# Designing a minibinder for a MaoC-like domain protein

How can a small protein grip a surface that mixes oily side chains with charged ones? The target, a MaoC-like domain protein from Pleomorphomonadaceae, offers aromatic and aliphatic groups alongside lysine and arginine. A binder has to cover the nonpolar surface while leaving the charges access to water or a partner.

Target sequence: MGLEAIELGVPVKVGSHTFEAEEIIRFAEKYDPQPFHVDEAAARASHFGALCASGWHTCSVWMRLTITNTRKNGGFSGISPGTKAIRWMKPVYVGDTLEFFNEVTSKREMKTRPGWALIEVFSHADNQNGVRVFEMESTVLVPIA

Starting minibinder, 63 residues: MNIFERLEAIEDEDEFPRVFLSIMAAQMLRNENPEMPYDELGEKLKERFPESDVDELIDFYKS

Computed backbone of the complex, before any changes:
Amino acid sequence: MGLEAIELGVPVKVGSHTFEAEEIIRFAEKYDPQPFHVDEAAARASHFGALCASGWHTCSVWMRLTITNTRKNGGFSGISPGTKAIRWMKPVYVGDTLEFFNEVTSKREMKTRPGWALIEVFSHADNQNGVRVFEMESTVLVPIA
Amino acid sequence: MNIFERLEAIEDEDEFPRVFLSIMAAQMLRNENPEMPYDELGEKLKERFPESDVDELIDFYKS
Repeated sequence: MGLEAIELGVPVKVGSHTFEAEEIIRFAEKYDPQPFHVDEAAARASHFGALCASGWHTCSVWMRLTITNTRKNGGFSGISPGTKAIRWMKPVYVGDTLEFFNEVTSKREMKTRPGWALIEVFSHADNQNGVRVFEMESTVLVPIA
Repeated sequence: MNIFERLEAIEDEDEFPRVFLSIMAAQMLRNENPEMPYDELGEKLKERFPESDVDELIDFYKS
């Protein structure tokens, strides 16, 4: 598949996920044990006002959904050289359902690695109320030959 | 095998976020200091993540 087959500017929904209290606590106890991610009473007392997911939990869900979508729809295995930006714009509370999207925003053939392209990907998630809660900018090396 | 292939092979709900987060942590550290030696990167990651995961990840970066 050549470089021209990679579409720019087209958001692709990669999936959705509803965040439940048990998974929020389980994730945070291991990876981000802030009181407002693990303890409902502490969360109510915090500026968040209620139990909310770690931002890193949101990122993990995004990656799982992206991989699942690629497997389902016939994508390429890529090499991710880096994350350019992550923005957690609003809290993700118990019961929130997020829809995740990936959009290729640029593509170019790698001069130093023939048969590969560098693509830039803008990812975002919106909650059940249409509010943007998460954005991410990343780069991925993908095969084009 | 590349990092995406490593993640794609993981079905266990505990292992996936563990491996993914080690990758993200490494990317964040490299963004802050692109010249960080791999040995230093590995030592910083081992403060939070299992040695075997970190050693595997460092090997991916060196390859």

All structures and outcomes here are computed, so experiments could tell a different story. Each variant is compared with the parent sequence, meaning the best design up to that point.

## 1. L21F

Problem: Can I order L21F without worrying about losing binding?

Solution: No, predicted binding drops sharply. In the parent sequence, L21 in the binder's second helix rests against the target's F27, Y31 and W56. With phenylalanine, no reliable complex emerges. Another ring might seem a natural match for this aromatic cluster, but it is probably too bulky and rigid for the space leucine occupies.

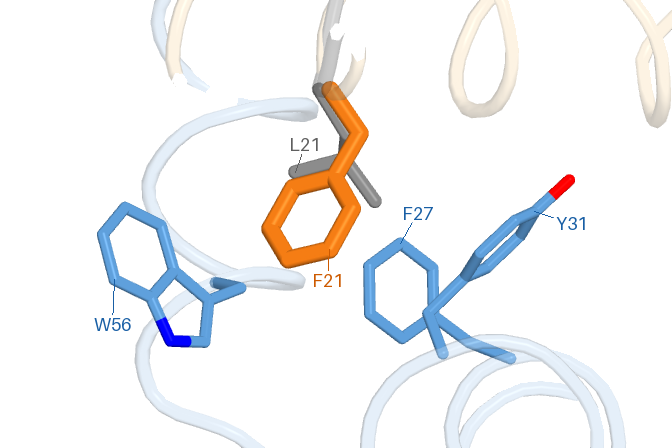
L21F with target residues F27, Y31 and W56, showing the old side chain in gray, the new one in orange and the target's residues in blue. Each close-up shows one of several predicted models, with close polar atoms joined by dashes; the description keeps to bonds found in a majority of the models.

## 2. M24L

Problem: Would you expect M24L to help this binder engage the target?

Solution: Yes, it is predicted to help. M24, in the second helix, lies against the target's W56 and T83. Leucine keeps those contacts and adds C59 and I86. Its branched, less flexible side chain plausibly fills this largely nonpolar spot more snugly. M24L joins the parent sequence.

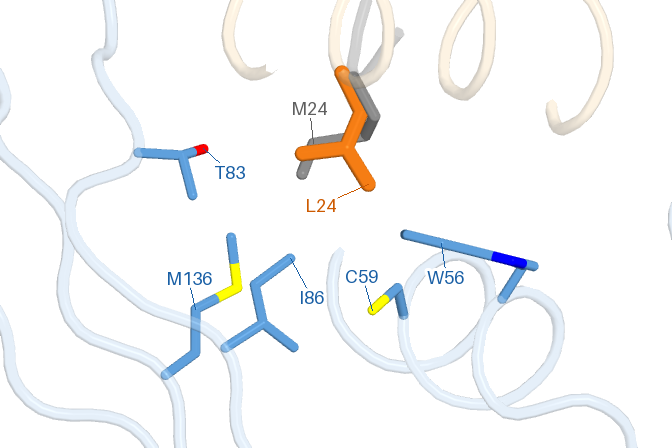
M24L with target residues W56, C59, T83, I86 and M136.

## 3. E8Y

Problem: With the E8Y variant, does the binder become less sticky toward the target?

Solution: No, it is modelled as about equally sticky. E8, in the first helix, touches the target's I67 and holds R71 through a salt bridge and a backbone hydrogen bond. Tyrosine gives up those polar links but lies against both residues, which may compensate. The parent sequence keeps E8.

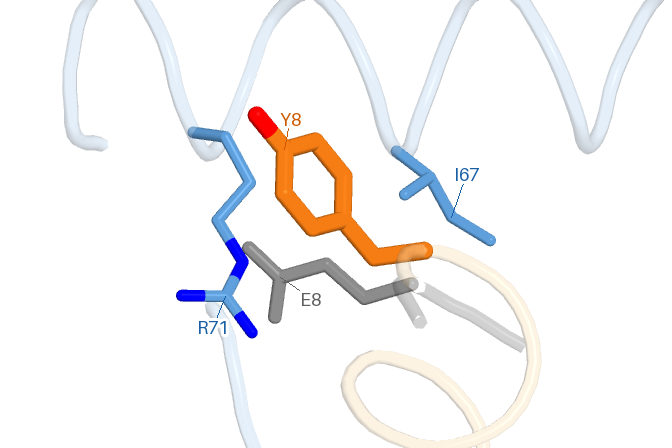
E8Y with target residues I67 and R71.

## 4. F20Q

Problem: Would the F20Q variant bind the target less well than the parent sequence?

Solution: Yes, far less well, according to the prediction. F20, in the second helix, covers the target's C59, S60 and M63. The glutamine variant has no dependable bound arrangement. Replacing a broad nonpolar ring with an amide probably removes important packing and puts polar atoms where they have few partners.

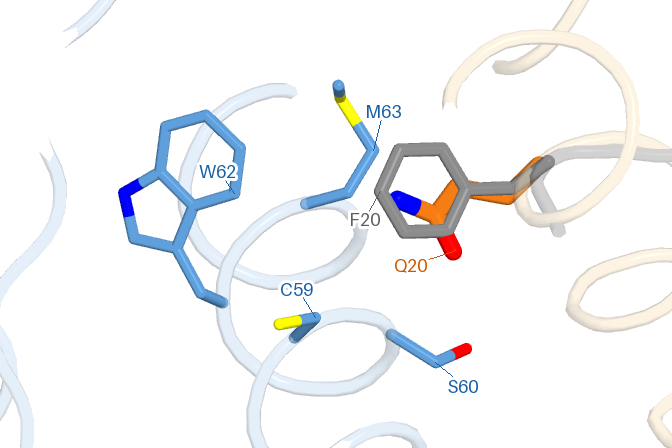
F20Q with target residues C59, S60, W62 and M63.

## 5. E8L

Problem: Can I order E8L without worrying about losing binding?

Solution: Yes, binding is expected to hold steady. Leucine keeps the contact with the target's I67 and the backbone hydrogen bond to R71. The salt bridge goes, as does the contact between binder L7 and I67. Together with E8Y, this suggests that the negative charge here is dispensable. Without a clear gain, E8 stays.

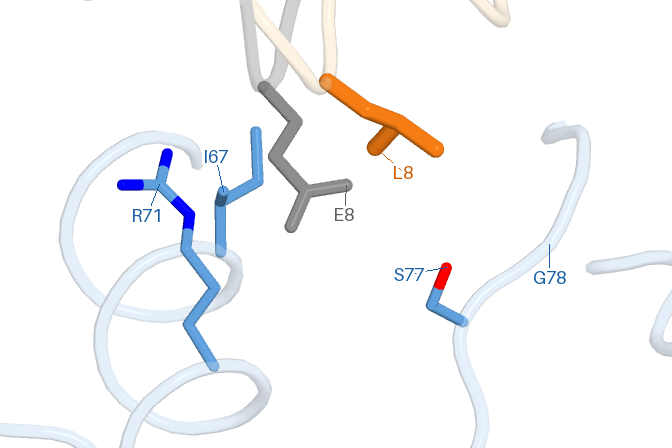
E8L with target residues I67, R71, S77 and G78.

## 6. F16Y

Problem: Would you expect F16Y to help this binder engage the target?

Solution: No, it is predicted to hinder engagement severely. F16, in the second helix, nestles against the target's M63, R64 and I67. Tyrosine adds only a hydroxyl, yet the variant cannot be placed on the target with confidence. The hydroxyl may crowd a close-fitting site or lose its water without finding a hydrogen bond.

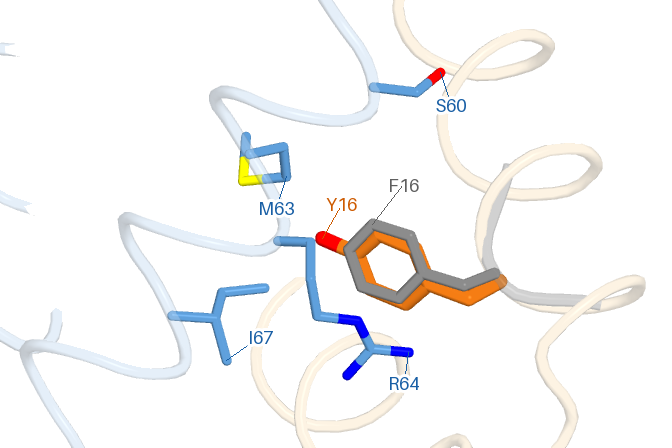
F16Y, overlaid on the parent's pose, with target residues S60, M63, R64 and I67.

## 7. L7E

Problem: With the L7E variant, does the binder become less sticky toward the target?

Solution: Yes, it is computed to be much less sticky. L7, in the first helix, meets the target's M63 and I67, whereas the glutamate variant yields no convincing complex. Pressing a carboxylate against these oily side chains is likely costly, even with arginines in the neighborhood.

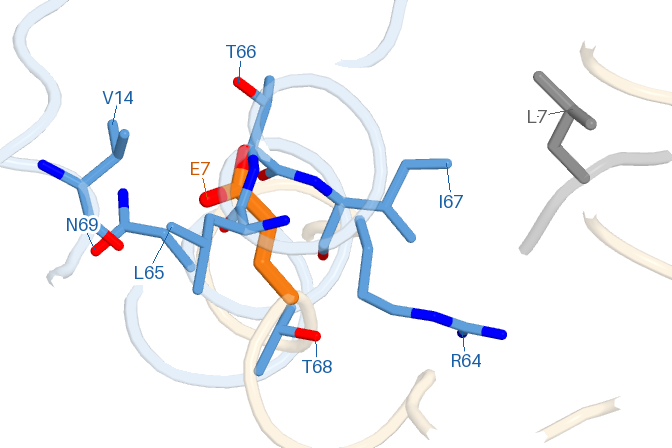
L7E, overlaid on the parent's pose, with target residue V14 and the stretch from R64 to N69.

## 8. I3Y

Problem: Would the I3Y variant bind the target less well than the parent sequence?

Solution: No, it is predicted to bind about as well. I3, early in the first helix, makes no consistent contact with the target. Tyrosine reaches S80 and P81 in a target loop, but this contact at the rim may be too exposed to contribute much. The substitution is not carried forward.

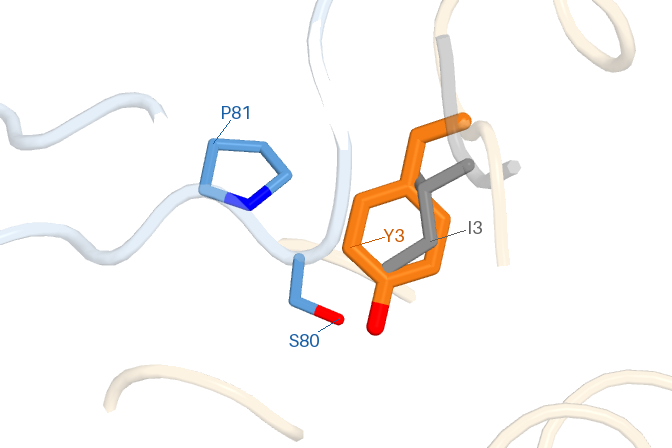
I3Y with target residues S80 and P81.

## 9. D14Q

Problem: Can I order D14Q without worrying about losing binding?

Solution: No, modelled binding falls steeply. D14, near the start of the second helix, forms salt bridges with the target's R26 and K30. Neutral glutamine loses them, and its backbone bonds to target Y31 instead. Elsewhere, binder R18 gains a backbone hydrogen bond to Y31, binder F60 meets I79, and binder F4 leaves I67. The new contacts apparently cannot replace the charge pairing.

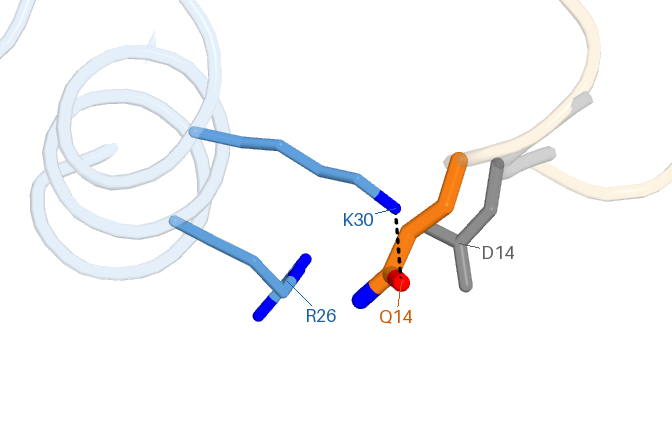
D14Q with target residues R26 and K30.

## 10. M1F

Problem: Would you expect M1F to help this binder engage the target?

Solution: No, it is expected to hinder engagement. M1, at the binder's loose amino terminus, only grazes the target's I79 and S80, and phenylalanine just brushes I79. Such faint contacts do not explain the decline, so M1 stays without a clear structural reason.

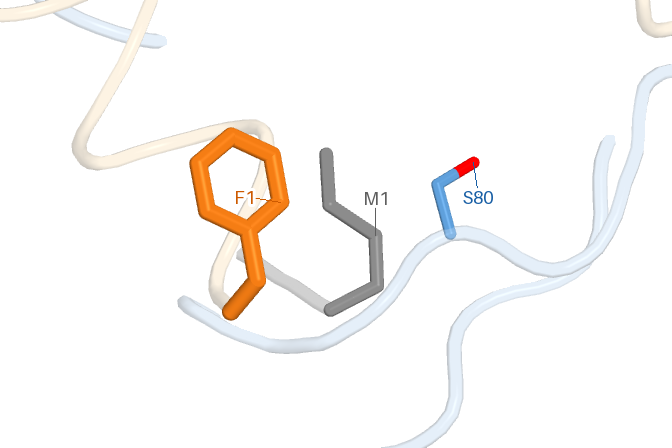
M1F with target residue S80.

## 11. F16I

Problem: With the F16I variant, does the binder become less sticky toward the target?

Solution: Yes, it is predicted to be less sticky. Isoleucine still touches the target's M63, R64 and I67, but the surrounding contacts shift. Binder F4 moves from I67 to I79 and S80, E8 trades I67 for a hydrogen bond to S77, and I10 loses its backbone bond to R64. Taken with F16Y, this suggests a site that favors both the shape and the nonpolar character of phenylalanine.

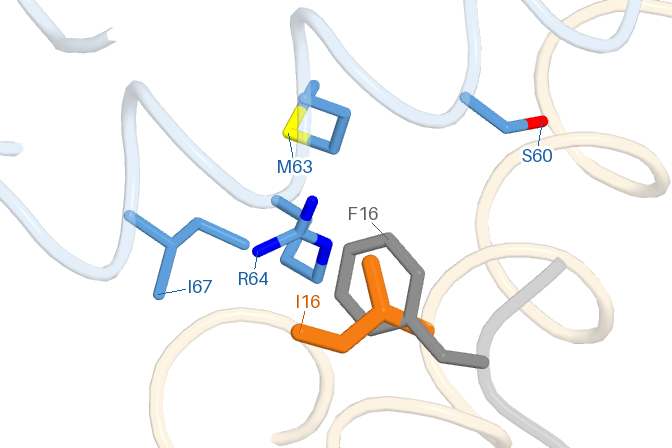
F16I with target residues S60, M63, R64 and I67.

## 12. P17I

Problem: Would the P17I variant bind the target less well than the parent sequence?

Solution: No, it is computed to bind better. P17, in the second helix, sits against the target's F27 and Y31. Isoleucine keeps both and reaches S60. Binder N2 also meets G78, E13 pairs with R64 and M28 touches I86, while I10 loses its bond to R64. The larger side chain probably covers the rings better, and replacing proline restores a backbone NH that may steady the helix. P17I is carried forward with M24L.

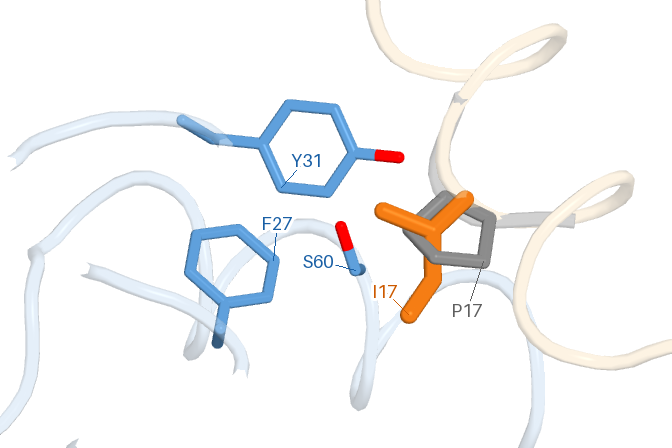
P17I with target residues F27, Y31 and S60.

## 13. A9L

Problem: Can I order A9L without worrying about losing binding?

Solution: Yes, predicted binding improves. A9, at the end of the first helix, has no lasting target contact, and leucine merely skims R71. Binder F4 shifts from the target's I67 to I79 and S80, and the E8 backbone bonds to R71, while N2 and I3 let go of G78 and S80, respectively. The benefit may come from reseating this helix, though the contacts do not settle it. A9L joins the parent sequence.

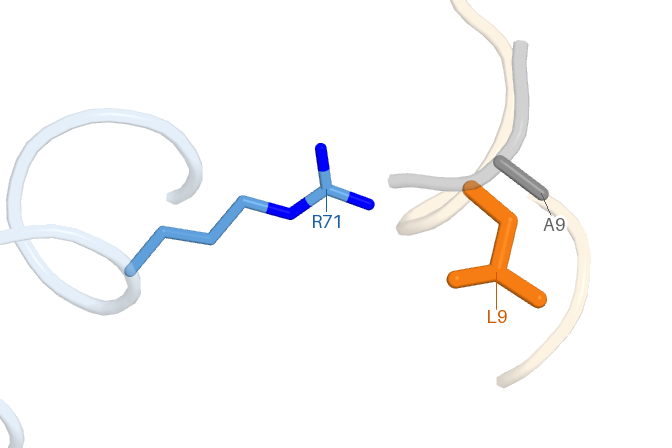
A9L with target residue R71.

## 14. I10F

Problem: Would you expect I10F to help this binder engage the target?

Solution: No, modelled engagement suffers greatly. I10 lies in the loop between the first two helices, where its backbone bonds to the target's R64 in the current parent sequence. Phenylalanine keeps that bond, although binder F4 loses I79. This seems too little to explain the drop, and the ring may instead disturb the binder's own packing.

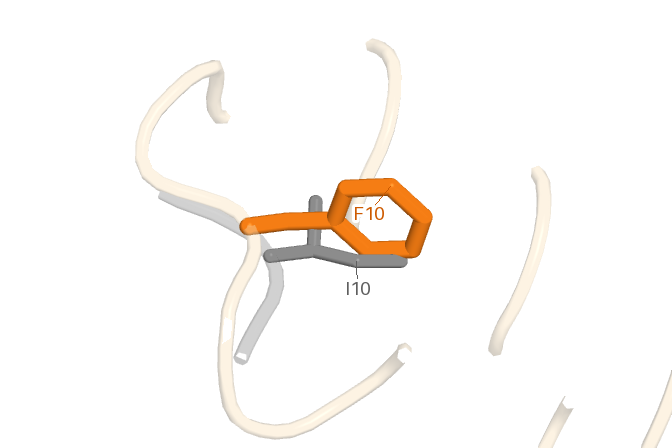
Close-up of the I10F substitution in the binder.

## 15. I10D

Problem: With the I10D variant, does the binder become less sticky toward the target?

Solution: Yes, it is predicted to be far less sticky. Aspartate might look like a partner for the target's R64, but I10 contacts that residue through its backbone, and the variant finds no trustworthy binding position. Since both a large ring and a small acid fare badly, isoleucine may serve to hold this loop in shape.

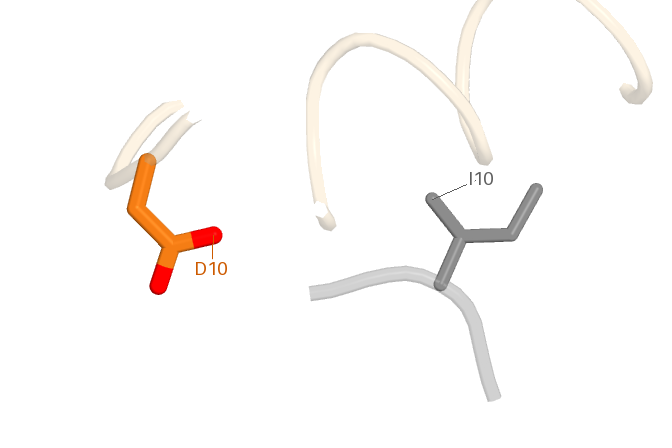
Close-up of I10D, overlaid on the parent's pose.

## 16. D12E

Problem: Would the D12E variant bind the target less well than the parent sequence?

Solution: No, it is expected to bind about as well. At this loop position, aspartate and glutamate alike make only glancing contact with the target's R64. Neighboring binder residue E11 gains a salt bridge to R71, with no evident benefit. The substitution preserves the charge, which probably explains the tolerance. D12 stays.

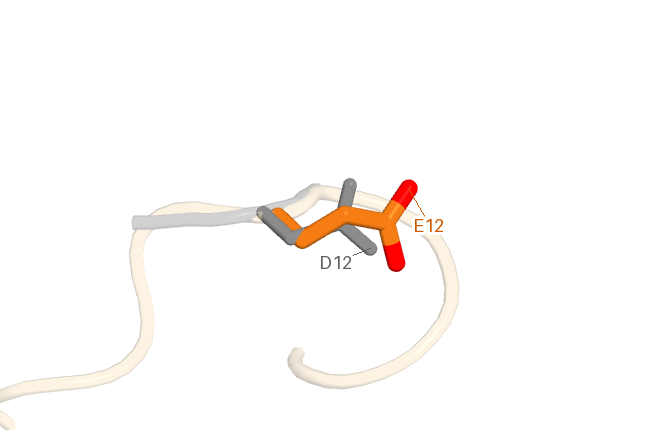
Close-up of the D12E substitution in the binder.

## What this target wants from a binder

The best design combines A9L, P17I and M24L. Its predicted binding is far better than the starting design's, and its interface is modelled with confidence.

Final sequence: MNIFERLELIEDEDEFIRVFLSILAAQMLRNENPEMPYDELGEKLKERFPESDVDELIDFYKS

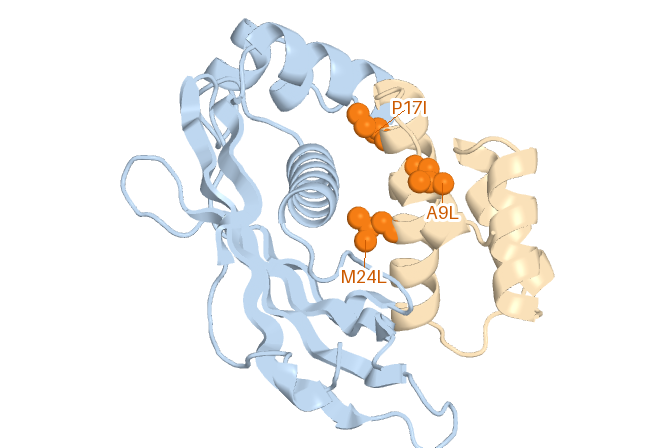
The final complex, with the target in pale blue, the binder in pale orange and the side chains that differ from the start as orange spheres.

The predictions favor a closely fitted nonpolar face on the binder's second helix. Phenylalanines at 16 and 20 cover the target surface around M63, isoleucine 17 and leucine 21 meet F27 and Y31, and leucine 24 fits among W56, C59, T83 and I86. The first helix adds leucine 7 against M63, while leucine 9 seems to help indirectly.

Around this core, they favor an acid at binder position 14, facing the target's K30, and isoleucine at loop position 10. Binder Q27 and N31 hydrogen-bond to the target's T83, though no variant tests their importance. Positions 3, 8 and 12 tolerate the substitutions tried.

The predictions argue against polar groups at 7, 16 and 20, a smaller branched side chain at 16, phenylalanine at 1, 10 or 21, aspartate at 10, and a neutral residue at 14. Extra contacts at the rim do not by themselves improve predicted binding.